Interviewer: An isoleucine on the phosphocarrier protein HPr, from Bacillota, meets two helices of our 91-residue minibinder.

The target is MHTVRLESRYGAADGLTPPIAAKIAECASKYKAHLSIVAGGRMTQIESLISVLSMDLRRGLPLTIVAEGPDAEAAAEDMRKLIEG

The starting binder is SREELEELDRYFLILYRYIQNPGLYSSAFIRRLLARFQEVIERLEEEFEDDPDDPDDPDDPDDPRERRRILIRRLPEVFRWLVEEVEKLEQ

Co-folded model of the target and the binder:
Amino acid sequence: MHTVRLESRYGAADGLTPPIAAKIAECASKYKAHLSIVAGGRMTQIESLISVLSMDLRRGLPLTIVAEGPDAEAAAEDMRKLIEG
Amino acid sequence: SREELEELDRYFLILYRYIQNPGLYSSAFIRRLLARFQEVIERLEEEFEDDPDDPDDPDDPDDPRERRRILIRRLPEVFRWLVEEVEKLEQ
């Protein structure tokens, strides 16, 4: 199992809005890797929109993107670009 | 409940696919699904307010109740966004 960890910060000024949440869920769905975000002492597996909406992401919040799977590098980098805005 | 959250996930997936490719579903079906989405949100809001086991001020980020509070606050925003996107397609 390939595991990738990327450090990032949440970039969107208005926090986690519905269109961004949808894009995060869609981004995760494109890859075989399992994606998670670690922020504020919480780890959230990105399995669906509902998982994403449970996160409290605000501009500047440091986070770690964790990807586990055969395409983990591509998944993590794609997610990082989306997170950073 | 978990079943209600899974129900919302299924409805969201269909609605999001419709927004990306409107030919996949009929408008009538999508309107019924939006109504169902709203109905489930209302049930979740009632259940959250009626749960006597949670204090009013759970600040622990590891607390499942705090995750649920965040979710309940955001679901109406998601619903409004979905309605707006569907209405754009049906102009």
């Amino acid at each position: 199992m390939h595991t990738v960890r990327l450090e990032s910060r949440y970039g969107a000024a208005d926090g986690l809005t519905p269109p961004i949440a949808a894009k995060i869920a869609e981004c995760a769905s494109k890859y075989k890797a399992h994606l998670s975000i670690v922020a504020g002492g919480r780890m959230t597996q990105i399995e669906s929109l509902i998982s994403v909406l449970s996160m409290d992401l605000r501009r500047g919040l440091p986070l770690t993107i964790v990807a586990e799977g055969p395409d983990a590098e591509a998944a993590a980098e794609d997610m990082r670009k989306l997170i950073e805005g | 409940s978990r079943e209600e959250l899974e129900e919302l996930d299924r409805y969201f997936l269909i609605l999001y696919r419709y927004i990306q490719n409107p030919g996949l579903y009929s408008s009538a079906f999508i309107r019924r699904l939006l109504a169902r989405f709203q109905e489930v949100i209302e049930r979740l809001e009632e259940e959250f307010e009626d749960d006597p086991d949670d204090p009013d001020d759970p600040d622990d980020p590891d607390d499942p109740r705090e995750r649920r509070r965040i979710l309940i606050r955001r679901l109406p925003e998601v619903f409004r966004w979905l309605v707006e996107e569907v209405e754009k397609l049906e102009q």

Designer: Every structure and binding change here is a computational prediction, not an observation. Each variant carries swaps in the template, our best binder so far.

Interviewer: Tell me what p.Leu8Tyr, p.Phe12Val and p.Arg74Tyr do to affinity.

Designer: They lower it sharply, by prediction. In the template, binder Phe12 rests against target Ala22 and Leu49, while binder Arg74 hydrogen-bonds to the target backbone at Leu53 and Met55. The variant has no reliable placement, so its contacts are unknown.

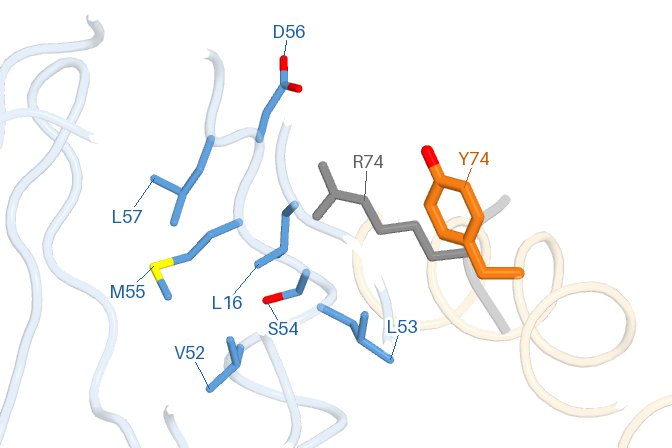
p.Arg74Tyr, old side chain gray and new orange, with target Leu53, Met55 and Asp56 in blue. Here and below, any dashes link polar atoms that lie close in one sampled model; a bond that most other predictions lack is treated as absent in the text.

Interviewer: How does p.Arg74Val alone affect recognition?

Designer: Predicted recognition suffers. Valine only grazes target Leu53, losing arginine's backbone hydrogen bonds and its salt bridge to target Asp56. Reach and hydrogen-bond donors probably both matter.

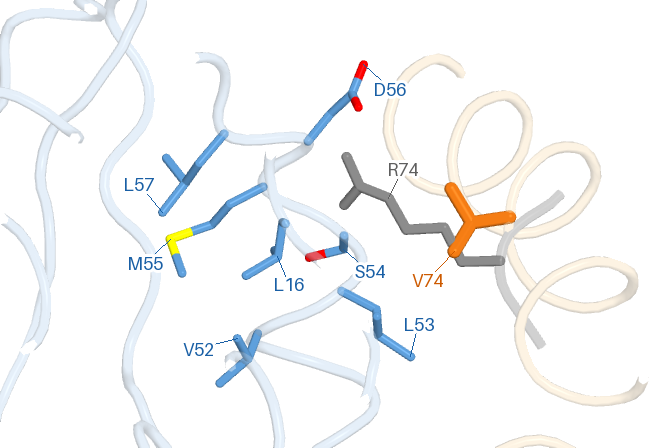
p.Arg74Val beside target Leu53, Met55 and Asp56.

Interviewer: Which way does affinity move with p.Ile70Leu, p.Val78Trp and p.Trp81Phe?

Designer: Far downward in the model, with no dependable pose. Binder Val78 and Trp81 originally share target Pro18. Redistributing their bulk may spoil that fit, but no swap is isolated.

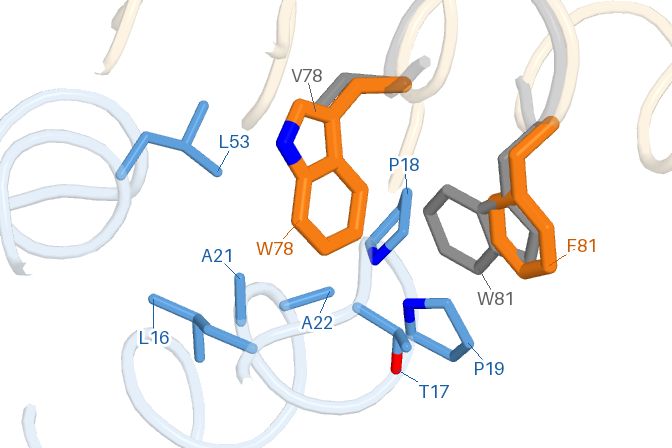
p.Val78Trp and p.Trp81Phe laid onto the template's pose, near target Pro18, Pro19 and Leu53.

Interviewer: Is the variant with p.Asp9Asn, p.Arg67Glu and p.Arg74His predicted to bind better?

Designer: No, predicted worse, and its placement is uncertain. All three original side chains hydrogen-bond to the target, including binder Asp9 to target Ser48 and binder Arg67 to target Thr44. That network may be disrupted.

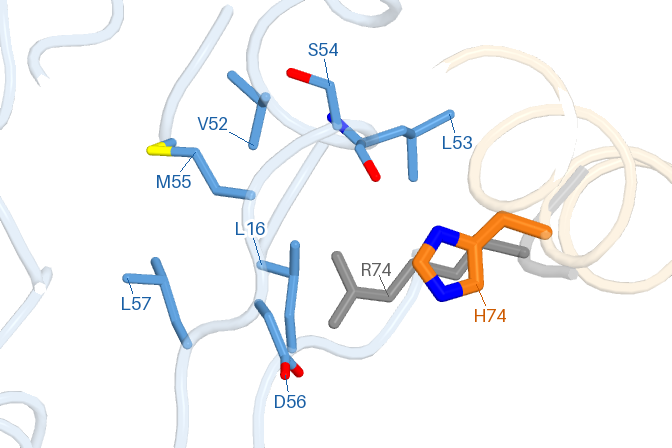
p.Arg74His near target Leu53, Met55 and Asp56.

Interviewer: Tell me what p.Phe12Leu does to affinity.

Designer: It raises predicted affinity, giving a new template. Phenylalanine touches target Ala22 and Leu49; leucine touches Leu49 and Ile50, perhaps fitting that aliphatic pair better. Binder Arg74 loses its salt bridge, which suggests that pairing is dispensable.

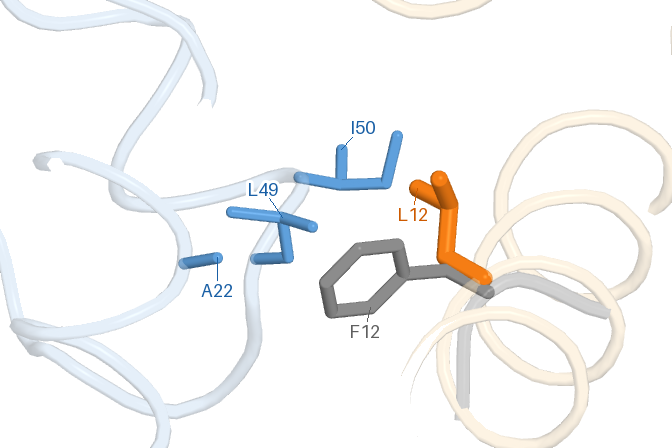
p.Phe12Leu with target Ala22, Leu49 and Ile50.

Interviewer: Help me understand recognition with p.Leu8Met, p.Asp9Asn and p.Leu71Phe.

Designer: It is predicted to suffer badly. All three template residues contact target Ile50, so their combined fit around it may be upset. No trustworthy pose emerges to check that.

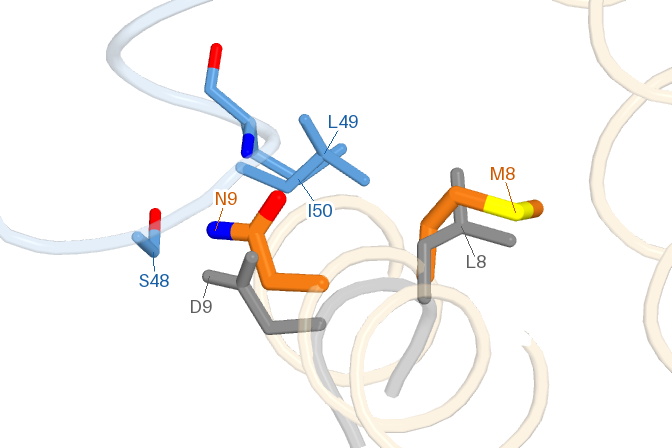
p.Asp9Asn and p.Leu8Met laid onto the template's pose, by target Ser48, Leu49 and Ile50.

Interviewer: Where does affinity go with p.Tyr16Leu and p.Arg17Glu?

Designer: Upward, as modelled, and both carry forward. Binder position 16 trades target Ala22 and a hydrogen bond to Glu26 for nonpolar contact with target Pro18, while binder Leu13 gains target Leu49. Binder position 17 makes no lasting contact, though its charge reversal could contribute.

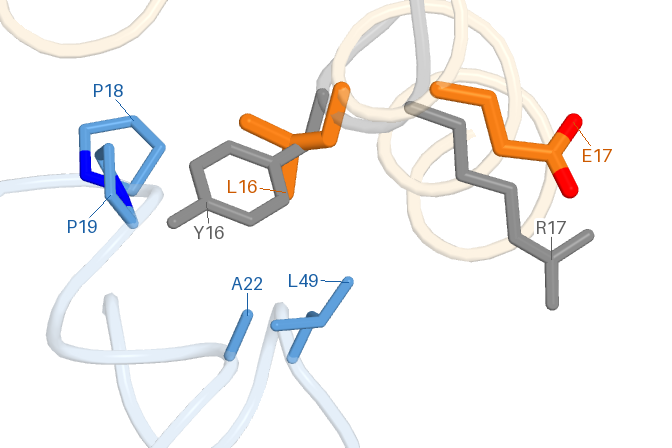
p.Tyr16Leu and p.Arg17Glu, the old binder laid onto the new pose, near target Pro18, Ala22 and Leu49.

Interviewer: Do p.Leu13Ile, p.Leu16Met and p.Arg67Glu make a better binder?

Designer: No, predicted worse. Binder Glu67 forms a salt bridge with target Arg42, but binder position 13 leaves target Leu49, and position 16 shifts from target Pro18 to Ala22. An attractive charge pair apparently cannot offset the other changes.

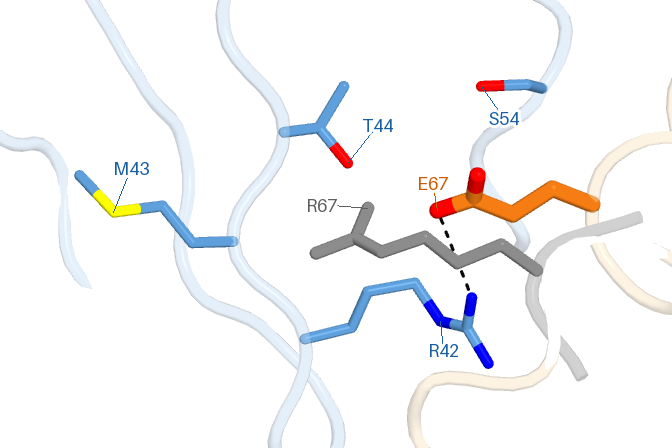
p.Arg67Glu beside target Arg42, Met43 and Thr44.

Interviewer: Tell me what p.Leu13Phe and p.Glu77Arg do to affinity.

Designer: They greatly lower computed affinity. The phenylalanine only brushes target Leu49, where leucine packs, and binder position 77 loses its salt bridge to target Arg58. Either swap could be responsible.

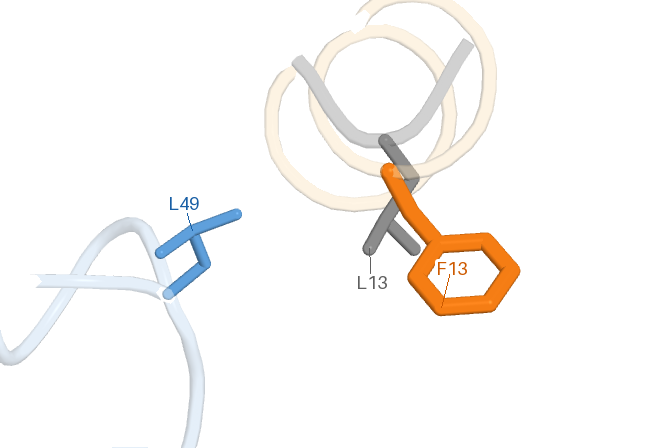
p.Leu13Phe beside target Leu49.

Interviewer: I wonder how p.Asp9Pro, p.Leu16Glu and p.Glu77Asp affect recognition.

Designer: Predicted recognition suffers severely, and the pose is unresolved. Proline cannot reproduce binder Asp9's hydrogen bonds to the target backbone at Leu49 and Ile50, and may distort the binder's first helix. Glutamate also puts charge where leucine meets target Pro18.

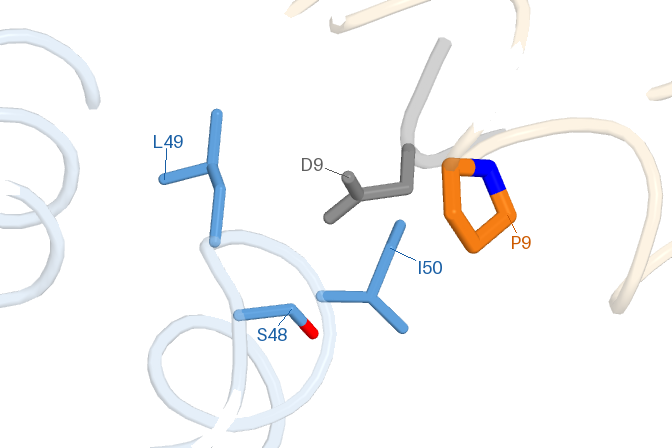
p.Asp9Pro near target Ser48, Leu49 and Ile50.

Interviewer: Which direction does affinity take with p.Arg67Glu, p.Val78Met and p.Trp81Gln?

Designer: Steeply downward in the prediction, without a credible pose. Binder Trp81 covers target Thr17, Pro18 and Pro19 in the template. Losing its broad ring is one plausible cause among three.

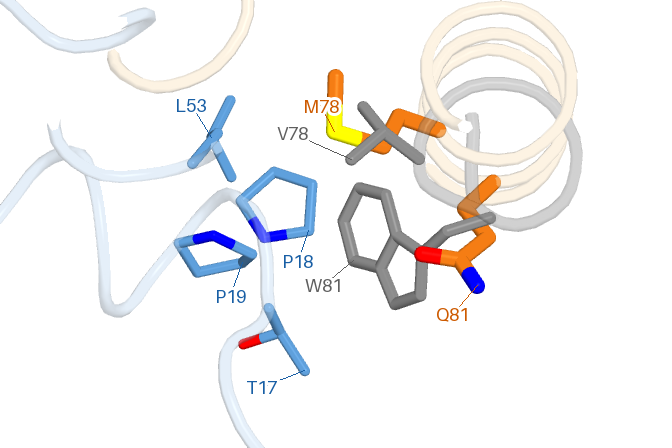
p.Trp81Gln and p.Val78Met by target Pro18, Pro19 and Leu53.

Interviewer: Is the p.Leu89Ile variant the better binder?

Designer: No, predicted comparable, so the template stays. Neither side chain steadily touches the target, and binder Glu66 loses a salt bridge to target Arg42 at no apparent cost.

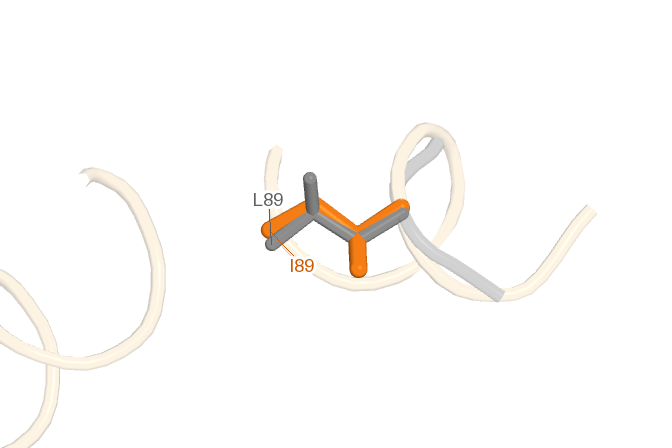
p.Leu89Ile, with no target residue close enough to draw.

Interviewer: Tell me what p.Pro61Trp does to affinity.

Designer: It lowers modelled affinity. This binder loop proline lies against target Gly41, its backbone hydrogen-bonded to target Arg42. Tryptophan touches more, including target Val38 and Met43, but loses that bond. Proline's rigidity may help shape the loop.

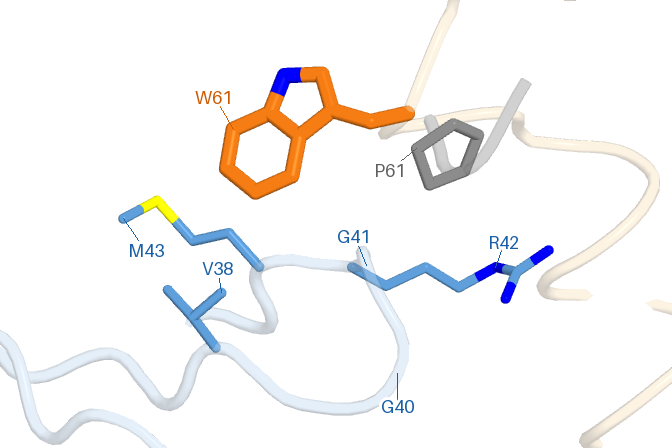
p.Pro61Trp with target Val38, Gly41, Arg42 and Met43.

Interviewer: What happens to recognition with p.Leu8Ile, p.Pro61Tyr and p.Leu75Tyr?

Designer: It is expected to suffer heavily. Binder Tyr61 keeps the backbone bond but leaves target Gly41, binder position 8 leaves target Ile50, and binder Tyr75 finds no steady partner. Poorer packing may explain it, though no single swap can be blamed.

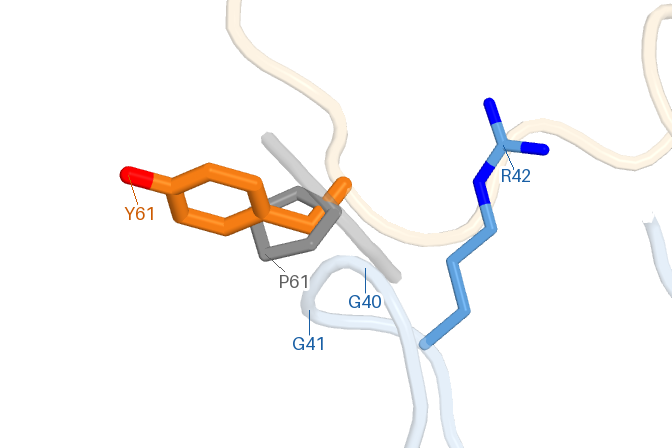
p.Pro61Tyr near target Gly41 and Arg42.

Interviewer: Which way does p.Ile72Val move affinity?

Designer: Downward, by prediction. Neither residue keeps contact with the target. Binder Leu12 loses target Ile50, but the contacts don't explain why.

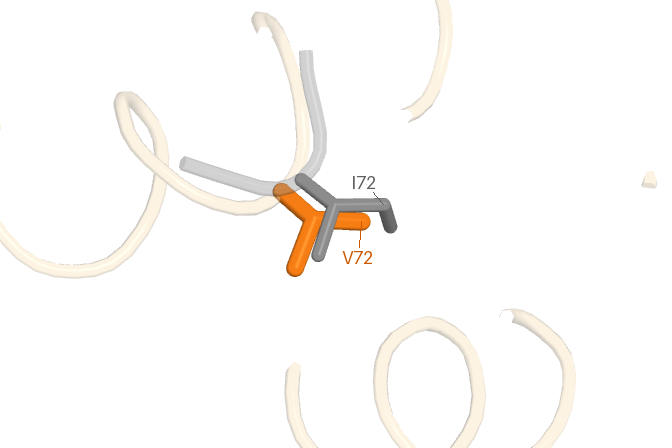
p.Ile72Val, with no target residue within drawing range.

Interviewer: Is the variant with p.Leu8Ile, p.Leu13Ala and p.Gln38Arg a better binder?

Designer: Yes, predicted better, and it becomes the template. Binder Ile8 retains target Ile50, while binder Ala13 and Arg38 lack steady contacts. Binder Asp9 exchanges its bonds to the target backbone for one to Ser48, and binder Gln20 and Arg67 gain hydrogen bonds to target Glu26 and Thr44, respectively. Together the swaps may reseat the binder.

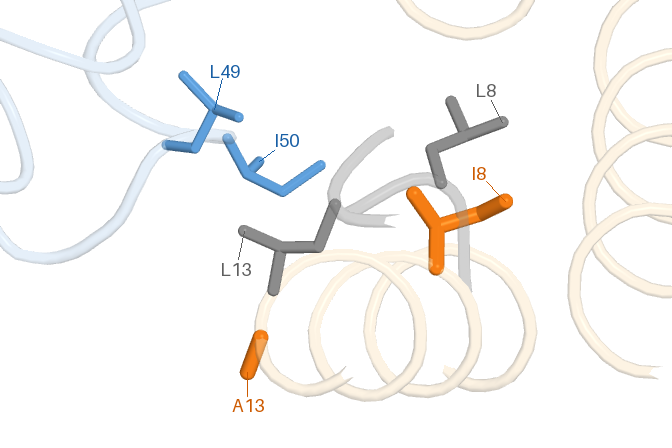
p.Leu8Ile and p.Leu13Ala beside target Leu49 and Ile50.

Interviewer: Tell me what p.Val40Thr, p.Glu45Arg and p.Leu75Phe do to affinity.

Designer: They raise it in the model, and all are kept. Binder Leu75 merely skims target Leu53, whereas the larger phenylalanine settles against target Ile50. That hydrophobic contact plausibly helps, though the other swaps, which make no steady contact, may contribute.

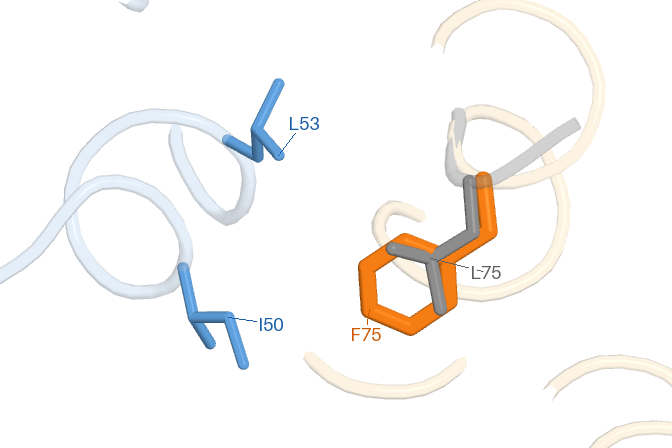
p.Leu75Phe with target Ile50 and Leu53.

Interviewer: Help me understand how p.Leu16Tyr and p.Trp81Glu affect recognition.

Designer: Predicted recognition suffers greatly. Binder position 16 touches target Leu49 either way, but binder Glu81 keeps only target Pro18, losing Pro19 and Ala22. A carboxylate probably suits this nonpolar patch poorly, although the swaps aren't separated.

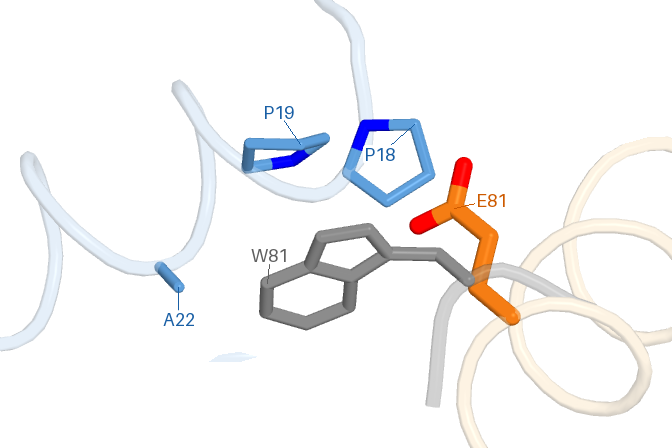
p.Trp81Glu near target Pro18, Pro19 and Ala22.

Interviewer: Which design comes out best?

Designer: The template carrying p.Leu8Ile, p.Phe12Leu, p.Leu13Ala, p.Tyr16Leu, p.Arg17Glu, p.Gln38Arg, p.Val40Thr, p.Glu45Arg and p.Leu75Phe. It is predicted to bind far better than the start, with a confidently modelled interface.

Its sequence is SREELEEIDRYLAILLEYIQNPGLYSSAFIRRLLARFRETIERLREEFEDDPDDPDDPDDPDDPRERRRILIRRFPEVFRWLVEEVEKLEQ

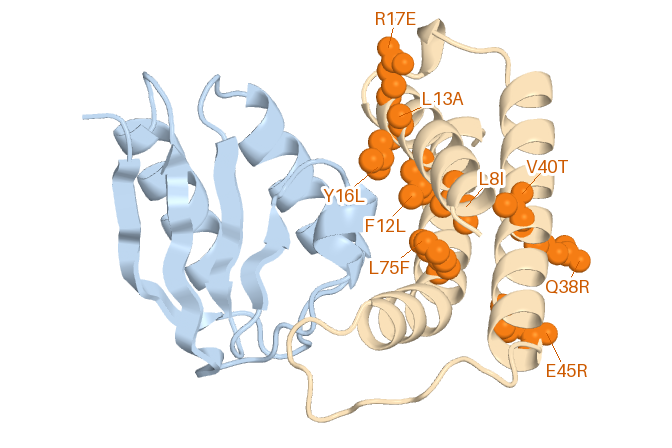
The final complex, target pale blue and binder pale orange, with side chains that differ from the start as orange spheres.

Interviewer: What does this target want from a binder?

Designer: The predictions favor hydrophobic cover for target Leu49, Ile50 and Leu53, supplied by aliphatic binder residues at 8, 12, 16, 71 and 78, plus Phe75. Over target Pro18 and Pro19, they favor binder Trp81's broad ring. Hydrogen bonds surround that core, from binder Asp9, Gln20, Arg67, the backbone of Pro61, and Arg74, whose long side chain reaches the target backbone.

Single swaps argue against valine at binder positions 72 or 74, and against tryptophan at 61. Combined swaps caution, less directly, against polar replacements for binder Trp81, glutamate at 67, or replacing binder Asp9.